# Reading a greasy pocket with a charged rim

Some binding sites pose two problems at once. This one has a greasy hollow, lined by L39, A40, V50, F52, V79 and I86, and a polar rim where acids (D32, D82) sit not far from a lysine (K37). A binder has to fill the first without leaving the second unanswered.

The target is an ImmA/IrrE family metallo-endopeptidase from Desulfovibrionaceae, a protein-cutting enzyme that depends on a metal ion. The binder is a nanobody, which grips with three loops: CDR1, CDR2 and CDR3. Every effect described here is computed, not measured: it rests on an interface score from a structure prediction model, and the structures are modelled too.

Target sequence: MHSCTPPQPTEKPKVEIENIALKIRNEFFQSDMPTSKKLAKMIERLNGKVLFLENTTRTESIEAENGKFTIFLPHGTSVVRDNFTIAHELGHYFLHLKDRVTGTCETISCNRGGSDRLEWEANWFAAELLMPKQEFGQKAKELQYNHEDLADYFGVSSAAARVRLKSLNLI

Starting binder: QVQLQESGGGLVQPGGSLRLSCAASGDVLGIIIKGWYRQSPGKQRELVATIAVFGRTNHVYSVKGRFTISRENAKNAWYLQMNSLKPEDTGVYYCHAKSDKGAESWGQGTQVTVSS

Here is the predicted structure of the unmutated complex.
């Protein structure tokens, strides 16, 4: 009885991971609803669920099993932080777990604290899923690069919007 | 605009139970936080409980273990199950909704009276 091998990074270039995220966004996100509701509908369509950790000793994580998954969120966060955490864990699902739940491996998980590359890939996925490069750049121009207004528009934290502006060389 | 209507209030003896209901109509797609507040005589309105899109709940300390917020998304409704009621729970209970754009909506309030 062998345990599953740990999840491994895809080692794909950032742009390829971003293209994967954009395809997923185009399939699942519909216009004219809050980001949190778009994510909730996506999770439902994917047979996923969200549970909340009772204790802060565990980090946020995801566990995939037989065409399903569970995302574990920490206590004491906000709607916009939950959006990014969920998007990050979905990155793990699509990039690191989905194709590994086959054969002799029925349950696989990613906990925060994995390899740096695993976490970078999930963050690249999350950033593109929530703040796609083309749309974010256009909206940034419209909102005069105000990161608080961008955060409101995309349903992310002000800090996340500021990081995105910098990472895309828009400020 | 979102319109909210409460129901389920009334008179109950100490130790009893009530279930409050909130029905939402109008532009409900924007609602990301649903809640209950109450106002006791001579006091300011205070938060009782909230539930967010992913099901994260929060209850004020004084009602933890006695009150439970829940929802039925298909009906655009949420509820407050109130058990082990005390005279201190007496007040007007308001349902509340907050949108992703910061707008807040309130019901008209329903009276809850806990007395012998």
């Amino acid at each position: 009885m062998h345990s599953c091998t740990p999840p491994q990074p895809t080692e794909k270039p950032k742009v390829e991971i971003e293209n994967i995220a954009l395809k997923i966004r185009n399939e699942f996100f519909q216009s004219d609803m809050p980001t949190s509701k778009k994510l909730a509908k996506m999770i439902e369509r994917l047979n996923g669920k969200v549970l909340f950790l009772e204790n802060t000793t565990r980090t946020e994580s995801i566990e995939a099993e037989n065409g399903k998954f569970t995302i574990f969120l920490p206590h004491g966060t906000s709607v916009v932080r939950d959006n990014f955490t969920i998007a990050h864990e979905l990155g793990h699902y699509f990039l690191h777990l989905k194709d590994r739940v086959t054969g002799t491996c029925e349950t696989i998980s990613c906990n925060r604290g994995g390899s740096d590359r695993l976490e970078w890939e999930a963050n690249w996925f999350a950033a593109e899923l929530l703040m796609p490069k083309q749309e974010f750049g256009q909206k940034a121009k419209e909102l005069q690069y105000n990161h608080e207004d961008l955060a409101d528009y995309f349903g992310v934290s002000s800090a996340a919007a500021r990081v995105r502006l910098k990472s895309l060389n828009l400020i | 605009q979102v319109q909210l209507q409460e129901s389920g209030g009334g008179l109950v003896q100490p130790g009893g139970s009530l279930r409050l209901s909130c029905a939402a109509s109008g532009d409900v797609l924007g609602i990301i936080i649903k809640g209950w507040y109450r106002q006791s005589p001579g006091k300011q309105r205070e938060l009782v409980a909230t539930i967010a899109v992913f099901g994260r709940t929060n209850h004020v300390y004084s009602v933890k273990g006695r009150f439970t917020i829940s929802r039925e998304n298909a009906k655009n409704a949420w509820y407050l199950q109130m058990n082990s009621l005390k005279p201190e729970d007496t007040g007007v209970y308001y349902c509340h909704a907050k949108s992703d754009k910061g707008a807040e909506s309130w019901g008209q309030g329903t009276q809850v009276t806990v007395s012998s």

Residues are numbered sequentially along each chain, not by an antibody scheme. In the starting model, binder CDR1 lies along target K37 and P34. In CDR2, F54 fills the hollow while R56 reaches D82, F52, P74 and T77. D100, in CDR3, rests on P34.

## CDR1 beside K37

The first mutant carries V28->T. V28 sits early in CDR1, and its backbone hydrogen-bonds to target K37. With V28->T, the binder may well bind the target far less avidly, so the starting design remains the running best. T28 only grazes K37. The missing hydrogen bond may be part of the reason, as T and V are similar in size.

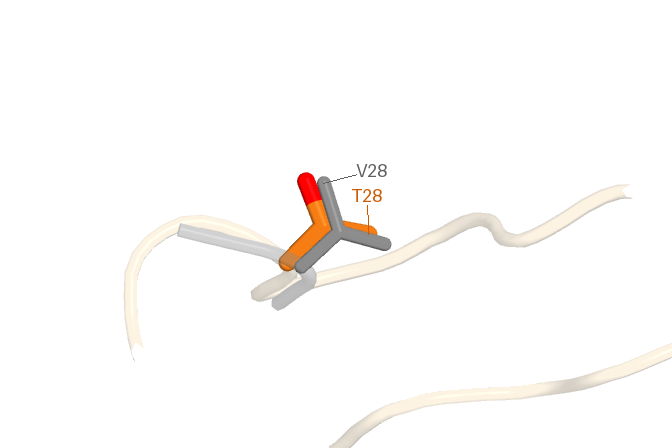
V28->T, with the old side chain in gray and the new one in orange; target residues would be blue, but none is close enough to be drawn. The close-ups each come from a single predicted structure, whose polar contacts are dashed; the description keeps to bonds found in a majority of the models.

Next is I31->D, further along the same loop. I31 also makes a backbone hydrogen bond to K37. When introduced into this binder, I31->D is predicted to impair binding to the target severely, and it is dropped. The model settles on no reliable placement, so there are no new contacts to read. Putting a charge where a greasy side chain sat is a likely cause.

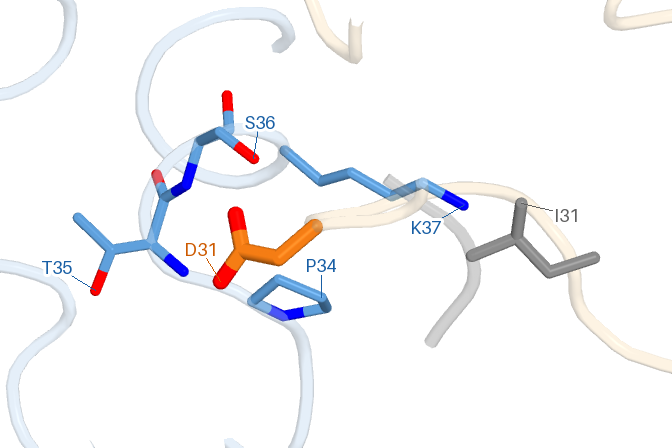
I31->D laid onto the earlier design's pose, with target residues P34, T35, S36 and K37.

## Two glycines, G55 and G30

G55, in CDR2 between F54 and R56, has no side chain and just brushes target F52. The edit is G55->Y. Note: G55->Y is expected to weaken the complex with the target greatly, and the running best stands. Again the modelled pose is unreliable. The bulk of tyrosine probably has no room here.

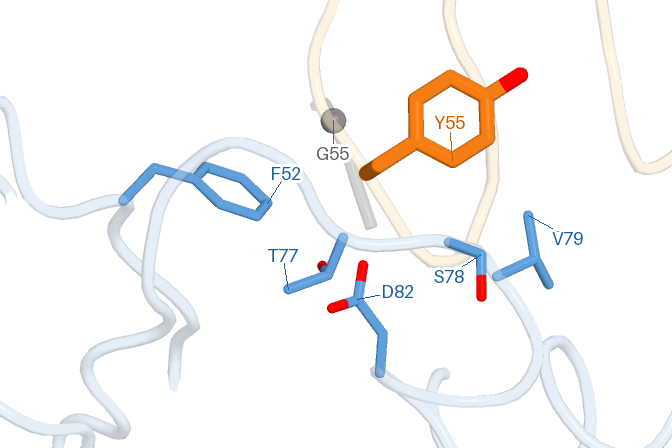
G55->Y laid onto the earlier design's pose, near target residues F52, T77, S78, V79 and D82.

The other glycine, G30 in CDR1, lightly touches target P34 and K37. The edit is G30->Y. In terms of binding, G30->Y is predicted to be an improvement over the running best, and it is carried forward. Y30 now lies against P34, a pairing of aromatic ring and proline that plausibly outweighs the loss of V28's hydrogen bond to K37.

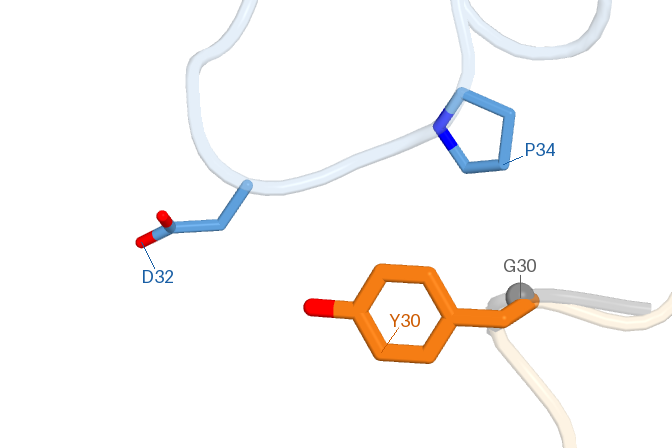
G30->Y, with target residues D32 and P34.

## CDR2, from V53 to R56

V53 rests against target S36 and K37, next door to F54. The edit is V53->L. Change: V53->L. Predicted effect on the binder's hold on the target: much looser. The running best keeps V53. No dependable pose emerges, and since leucine is only slightly larger and equally greasy, size is the likelier culprit.

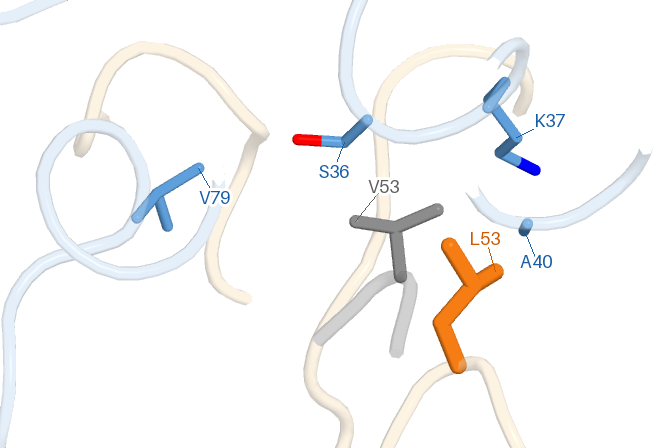
V53->L, with target residues S36, K37, A40 and V79.

The next mutant changes all three loops: I32->Y/R56->E/D100->E. I32 touches target P34 and V79, and D100 touches P34. R56 stacks on F52, hydrogen-bonds to T77 and the backbone of P74, and forms a salt bridge with D82. With I32->Y/R56->E/D100->E, the binder may well bind the target far less avidly, and the set is discarded. The pose is unreliable and the loss cannot be divided, though R56->E does place a negative charge where a positive one met D82.

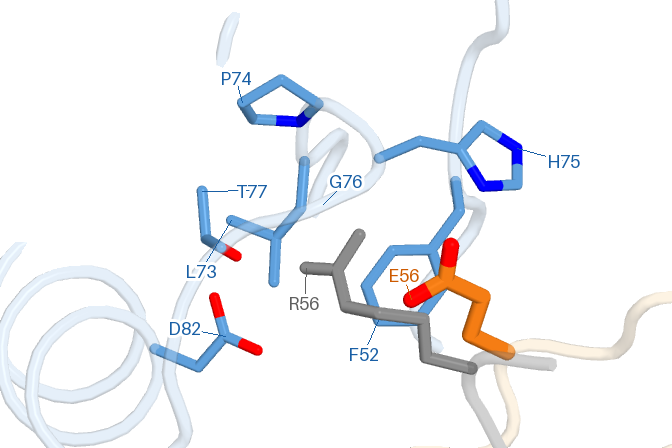
R56->E, from the triple mutant, with target residues F52, L73, P74, H75, G76, T77 and D82.

R56->Y then tests that position alone, against the same four partners. When introduced into this binder, R56->Y is predicted to impair binding to the target, so R56 stays. Y56 covers F52 and H75 and its side chain hydrogen-bonds to the backbone of G76, while F54 gains F52. The likely cost is the salt bridge, because neutral tyrosine cannot pair with D82.

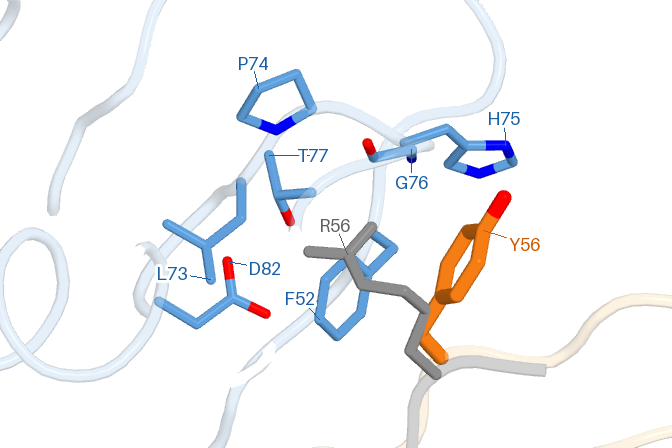
R56->Y, with target residues F52, L73, P74, H75, G76, T77 and D82.

## D100 in CDR3

D100->E lengthens an acid that rests on target P34. Note: D100->E is expected to weaken the complex with the target, and D100 is kept. E100 still rests on P34, so the contacts do not explain the loss. The charge is the same, which leaves the extra length as a possible reason.

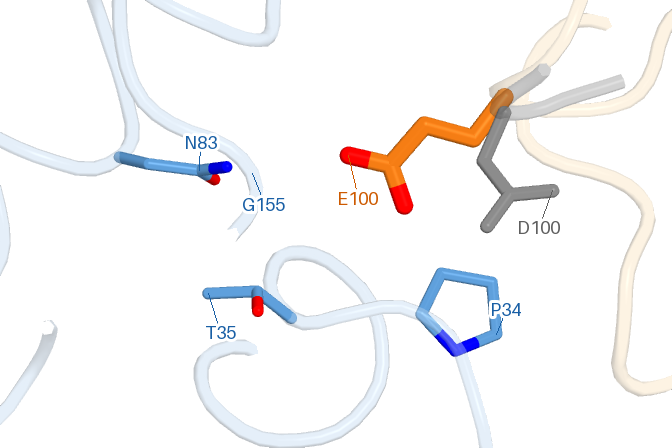
D100->E, with target residues P34, T35, N83 and G155.

## The hollow and its edge

The mutant I32->V/F54->N/G55->H returns to CDR1 and CDR2. I32 touches target P34 and V79, F54 fills the hollow against S36, L39, A40, D82 and I86, and G55 brushes F52. In terms of binding, I32->V/F54->N/G55->H is predicted to be a large step backward from the running best, which is unchanged. With no trustworthy pose, no single edit can be blamed, but a small polar N is a poor match for a greasy hollow.

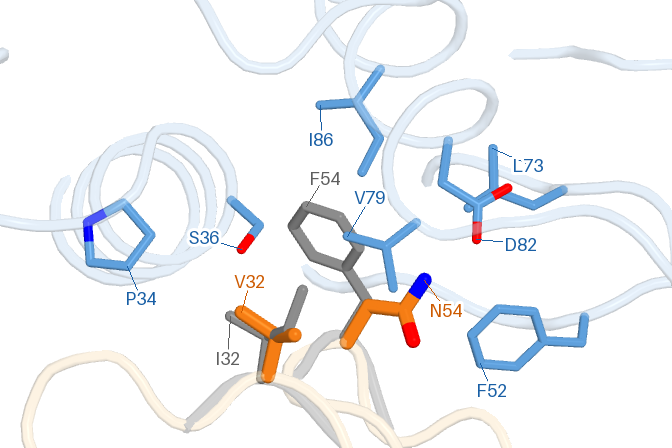
F54->N and I32->V laid onto the earlier design's pose, with target residues P34, S36, F52, L73, V79, D82 and I86.

V53->Y puts a large ring where V53 sits on S36 and K37. Change: V53->Y. Predicted effect on the binder's hold on the target: much looser. V53 is retained. Y53 keeps both partners and adds A40, and F54 picks up I43 and V50. But F54 loses D82, and I31 loses its backbone hydrogen bond to K37. The bulk seems to disturb its neighbours.

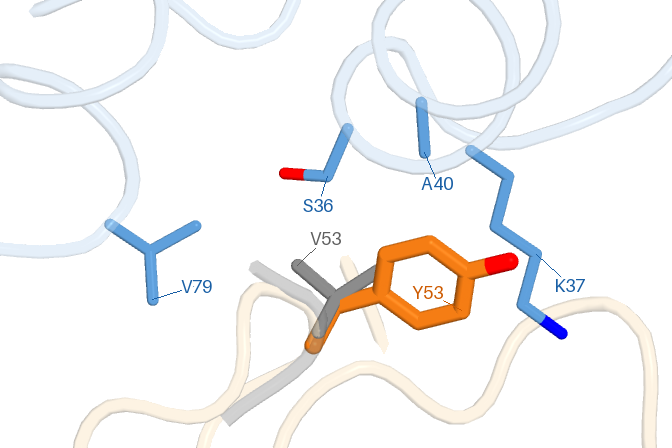
V53->Y, with target residues S36, K37, A40 and V79.

## Charges around the rim

L29->R/A52->D/A103->R touches all three loops. L29 rests on target M33 and makes a backbone hydrogen bond to K37, A52 grazes V79, and A103 has no steady contact. With L29->R/A52->D/A103->R, the binder may well bind the target more avidly, and all three edits join the running best. R29 forms a salt bridge with D32 and keeps its backbone bond; D52 sits against V79; R103 still touches nothing steadily. V28 regains its hydrogen bond to K37, F54 reaches F52, and R56 reaches H75 but loses the backbone of P74. Opposite charges at R29 and D32 offer a plausible reason, but the edits are never separated.

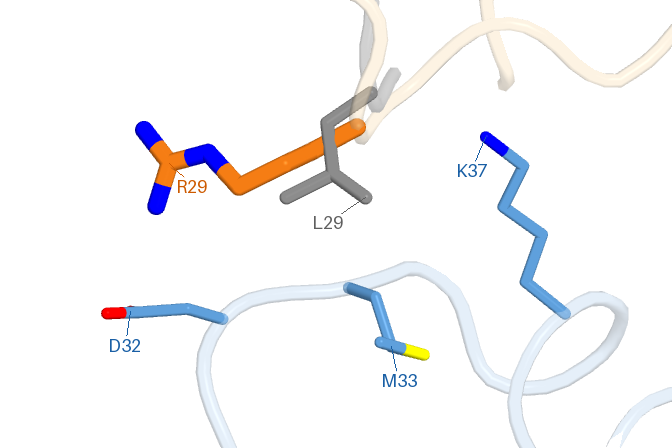
L29->R, from the triple mutant, with target residues D32, M33 and K37.

F54->W/T57->Q/N58->L stays within CDR2. F54 now touches S36, L39, A40, F52, V79, D82 and I86; T57 makes a backbone hydrogen bond to H75; N58 grazes H75. When introduced into this binder, F54->W/T57->Q/N58->L is predicted to impair binding to the target, and the running best holds. W54 gains I43 and V50 but gives up S36, V79 and D82. Q57 keeps its bond, and L58 touches nothing steadily. Tryptophan may simply be too large, though the three edits are not separated.

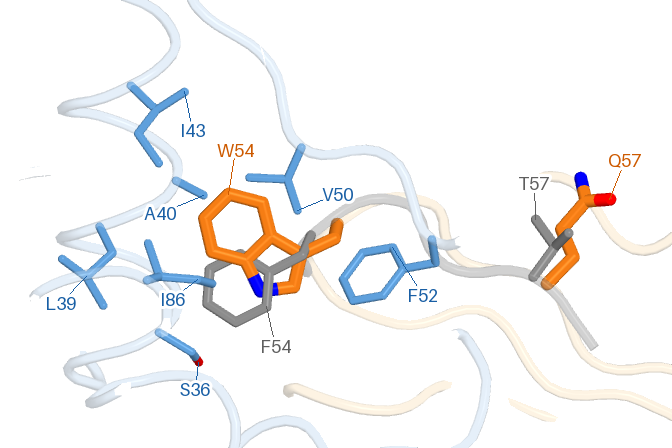
F54->W and T57->Q, with target residues S36, L39, A40, I43, V50, F52 and I86.

## R56 and V28 in the new background

R56->Y comes up again, now with Y30, R29, D52 and R103 in place. R56 here touches F52 and H75, hydrogen-bonds to T77's side chain and backbone, and pairs with D82. Note: R56->Y is expected to weaken the complex with the target greatly, so it goes no further. Y56 keeps only F52. T57 loses its bond to H75, while I33 gains V79. Losing the positive charge opposite D82 again fits.

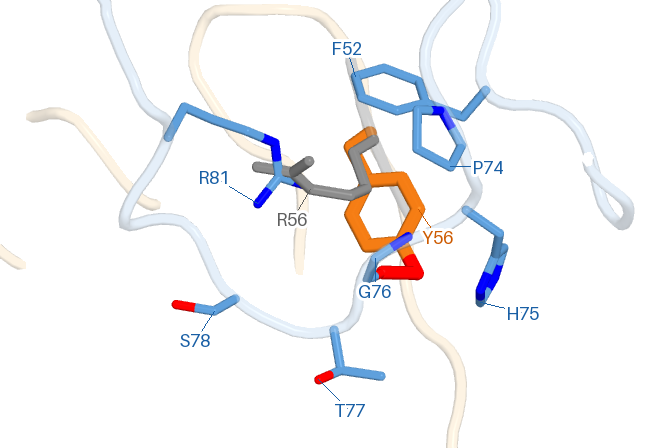
R56->Y in the newer background, with target residues F52, P74, H75, G76, T77, S78 and R81.

V28->T also returns, at a residue whose backbone is bonded to K37. In terms of binding, V28->T is predicted to be neither a gain nor a loss relative to the running best, which keeps V28. T28 holds the same backbone bond, which may be why little changes.

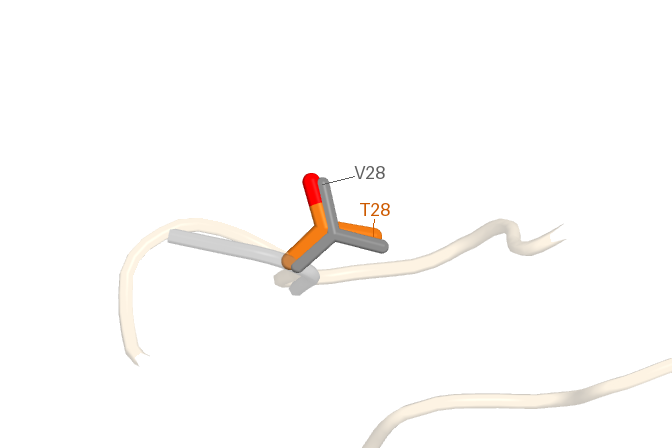
V28->T in the newer background, with no target residue close enough to be drawn.

## Combined edits in CDR1, CDR2 and CDR3

R29->W/F54->V/T57->S alters the D32 salt bridge, the hollow-filling ring and the residue bonded to H75. Change: R29->W/F54->V/T57->S. Predicted effect on the binder's hold on the target: much looser. None is kept. W29 rests on M33, losing both D32 and K37; V54 reaches only F52; S57 keeps its backbone bond; V53 gains A40. Lost charge and lost bulk both fit, but cannot be weighed apart.

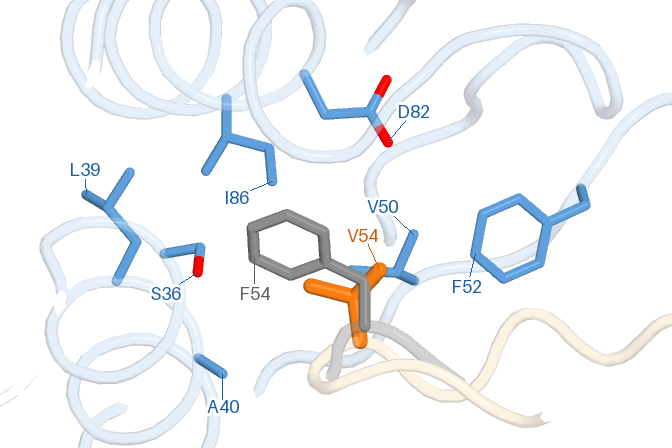
F54->V, from the triple mutant, with target residues S36, L39, A40, V50, F52, D82 and I86.

In Y30->R/R56->Y/T57->I, Y30 starts on P34, R56 on its F52, H75, T77 and D82 network, and T57 on H75. With Y30->R/R56->Y/T57->I, the binder may well bind the target far less avidly, and the running best is untouched. R30 still covers P34. Y56 touches F52 and H75 and bonds to the backbone of G76, but D82 is unpaired; I57 loses H75. R56->Y is harmful alone, so it probably contributes.

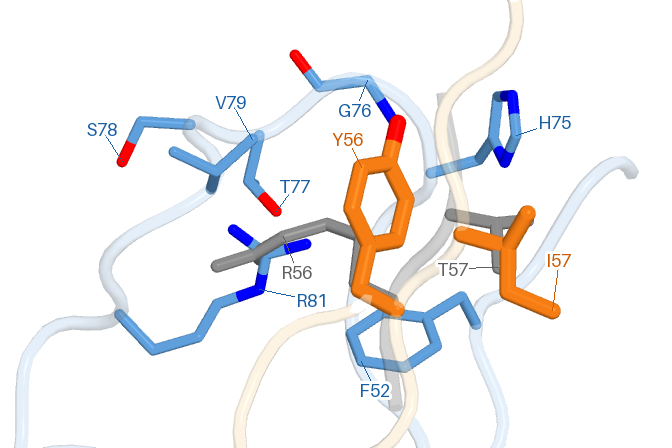
R56->Y and T57->I, with target residues F52, H75, G76, T77, S78, V79 and R81.

F54->I/R56->K/D100->P changes the ring in the hollow, the arginine paired with D82 and the acid resting on P34. When introduced into this binder, F54->I/R56->K/D100->P is predicted to impair binding to the target severely, and it is set aside. No reliable pose forms, so the shares are unknown. Isoleucine's smaller, non-aromatic side chain may fill the hollow poorly.

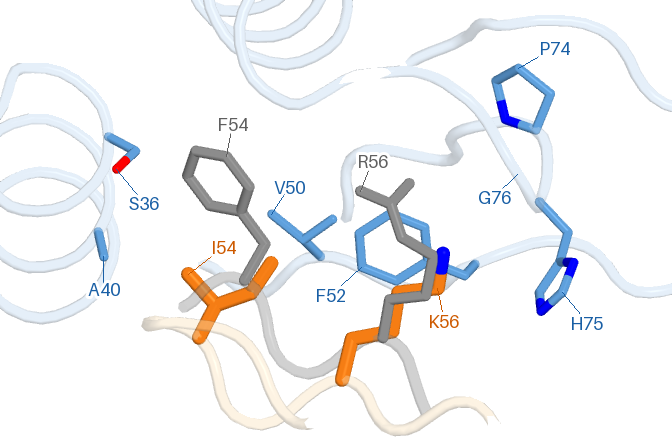
F54->I and R56->K, with target residues S36, A40, V50, F52, P74, H75 and G76.

## The assembled binder

The overall best is the starting design plus G30->Y and L29->R/A52->D/A103->R, predicted to bind far better than the start. Its modelled interface is confident, and includes a hydrogen bond from K101's side chain to the backbone of target D152.

Final binder: QVQLQESGGGLVQPGGSLRLSCAASGDVRYIIIKGWYRQSPGKQRELVATIDVFGRTNHVYSVKGRFTISRENAKNAWYLQMNSLKPEDTGVYYCHAKSDKGRESWGQGTQVTVSS

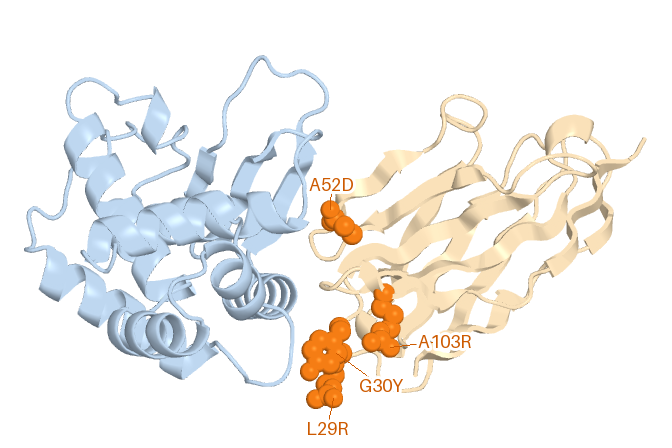
The whole final complex, target in pale blue and binder in pale orange, with the side chains that differ from the start as orange spheres.

## What this target wants from a binder

The predictions favor a large aromatic ring at F54 for the hollow. W, V, I and N all accompany losses, though always alongside other edits. At 56 they favor arginine, which answers D82 and T77 while covering F52. Tyrosine loses in both backgrounds when tested alone; E and K were tried only in combinations.

Around these, small size seems to count. V53 tolerates neither L nor Y, and G55 does not accept Y. In CDR1, Y30 suits P34, and R29 suits D32, though R29's gain is shared with D52 and R103. I31 should not become D. Position 28 depends on its surroundings: T is costly in the start and neutral later. D100 is favored over E, for reasons the contacts do not show. T57's backbone bond to H75 survives Q and S but not I, yet no edit there is tested alone.

What to avoid, then, is extra bulk at 53 and 55, a charge at 31, and anything at 56 that leaves D82 without a positive partner.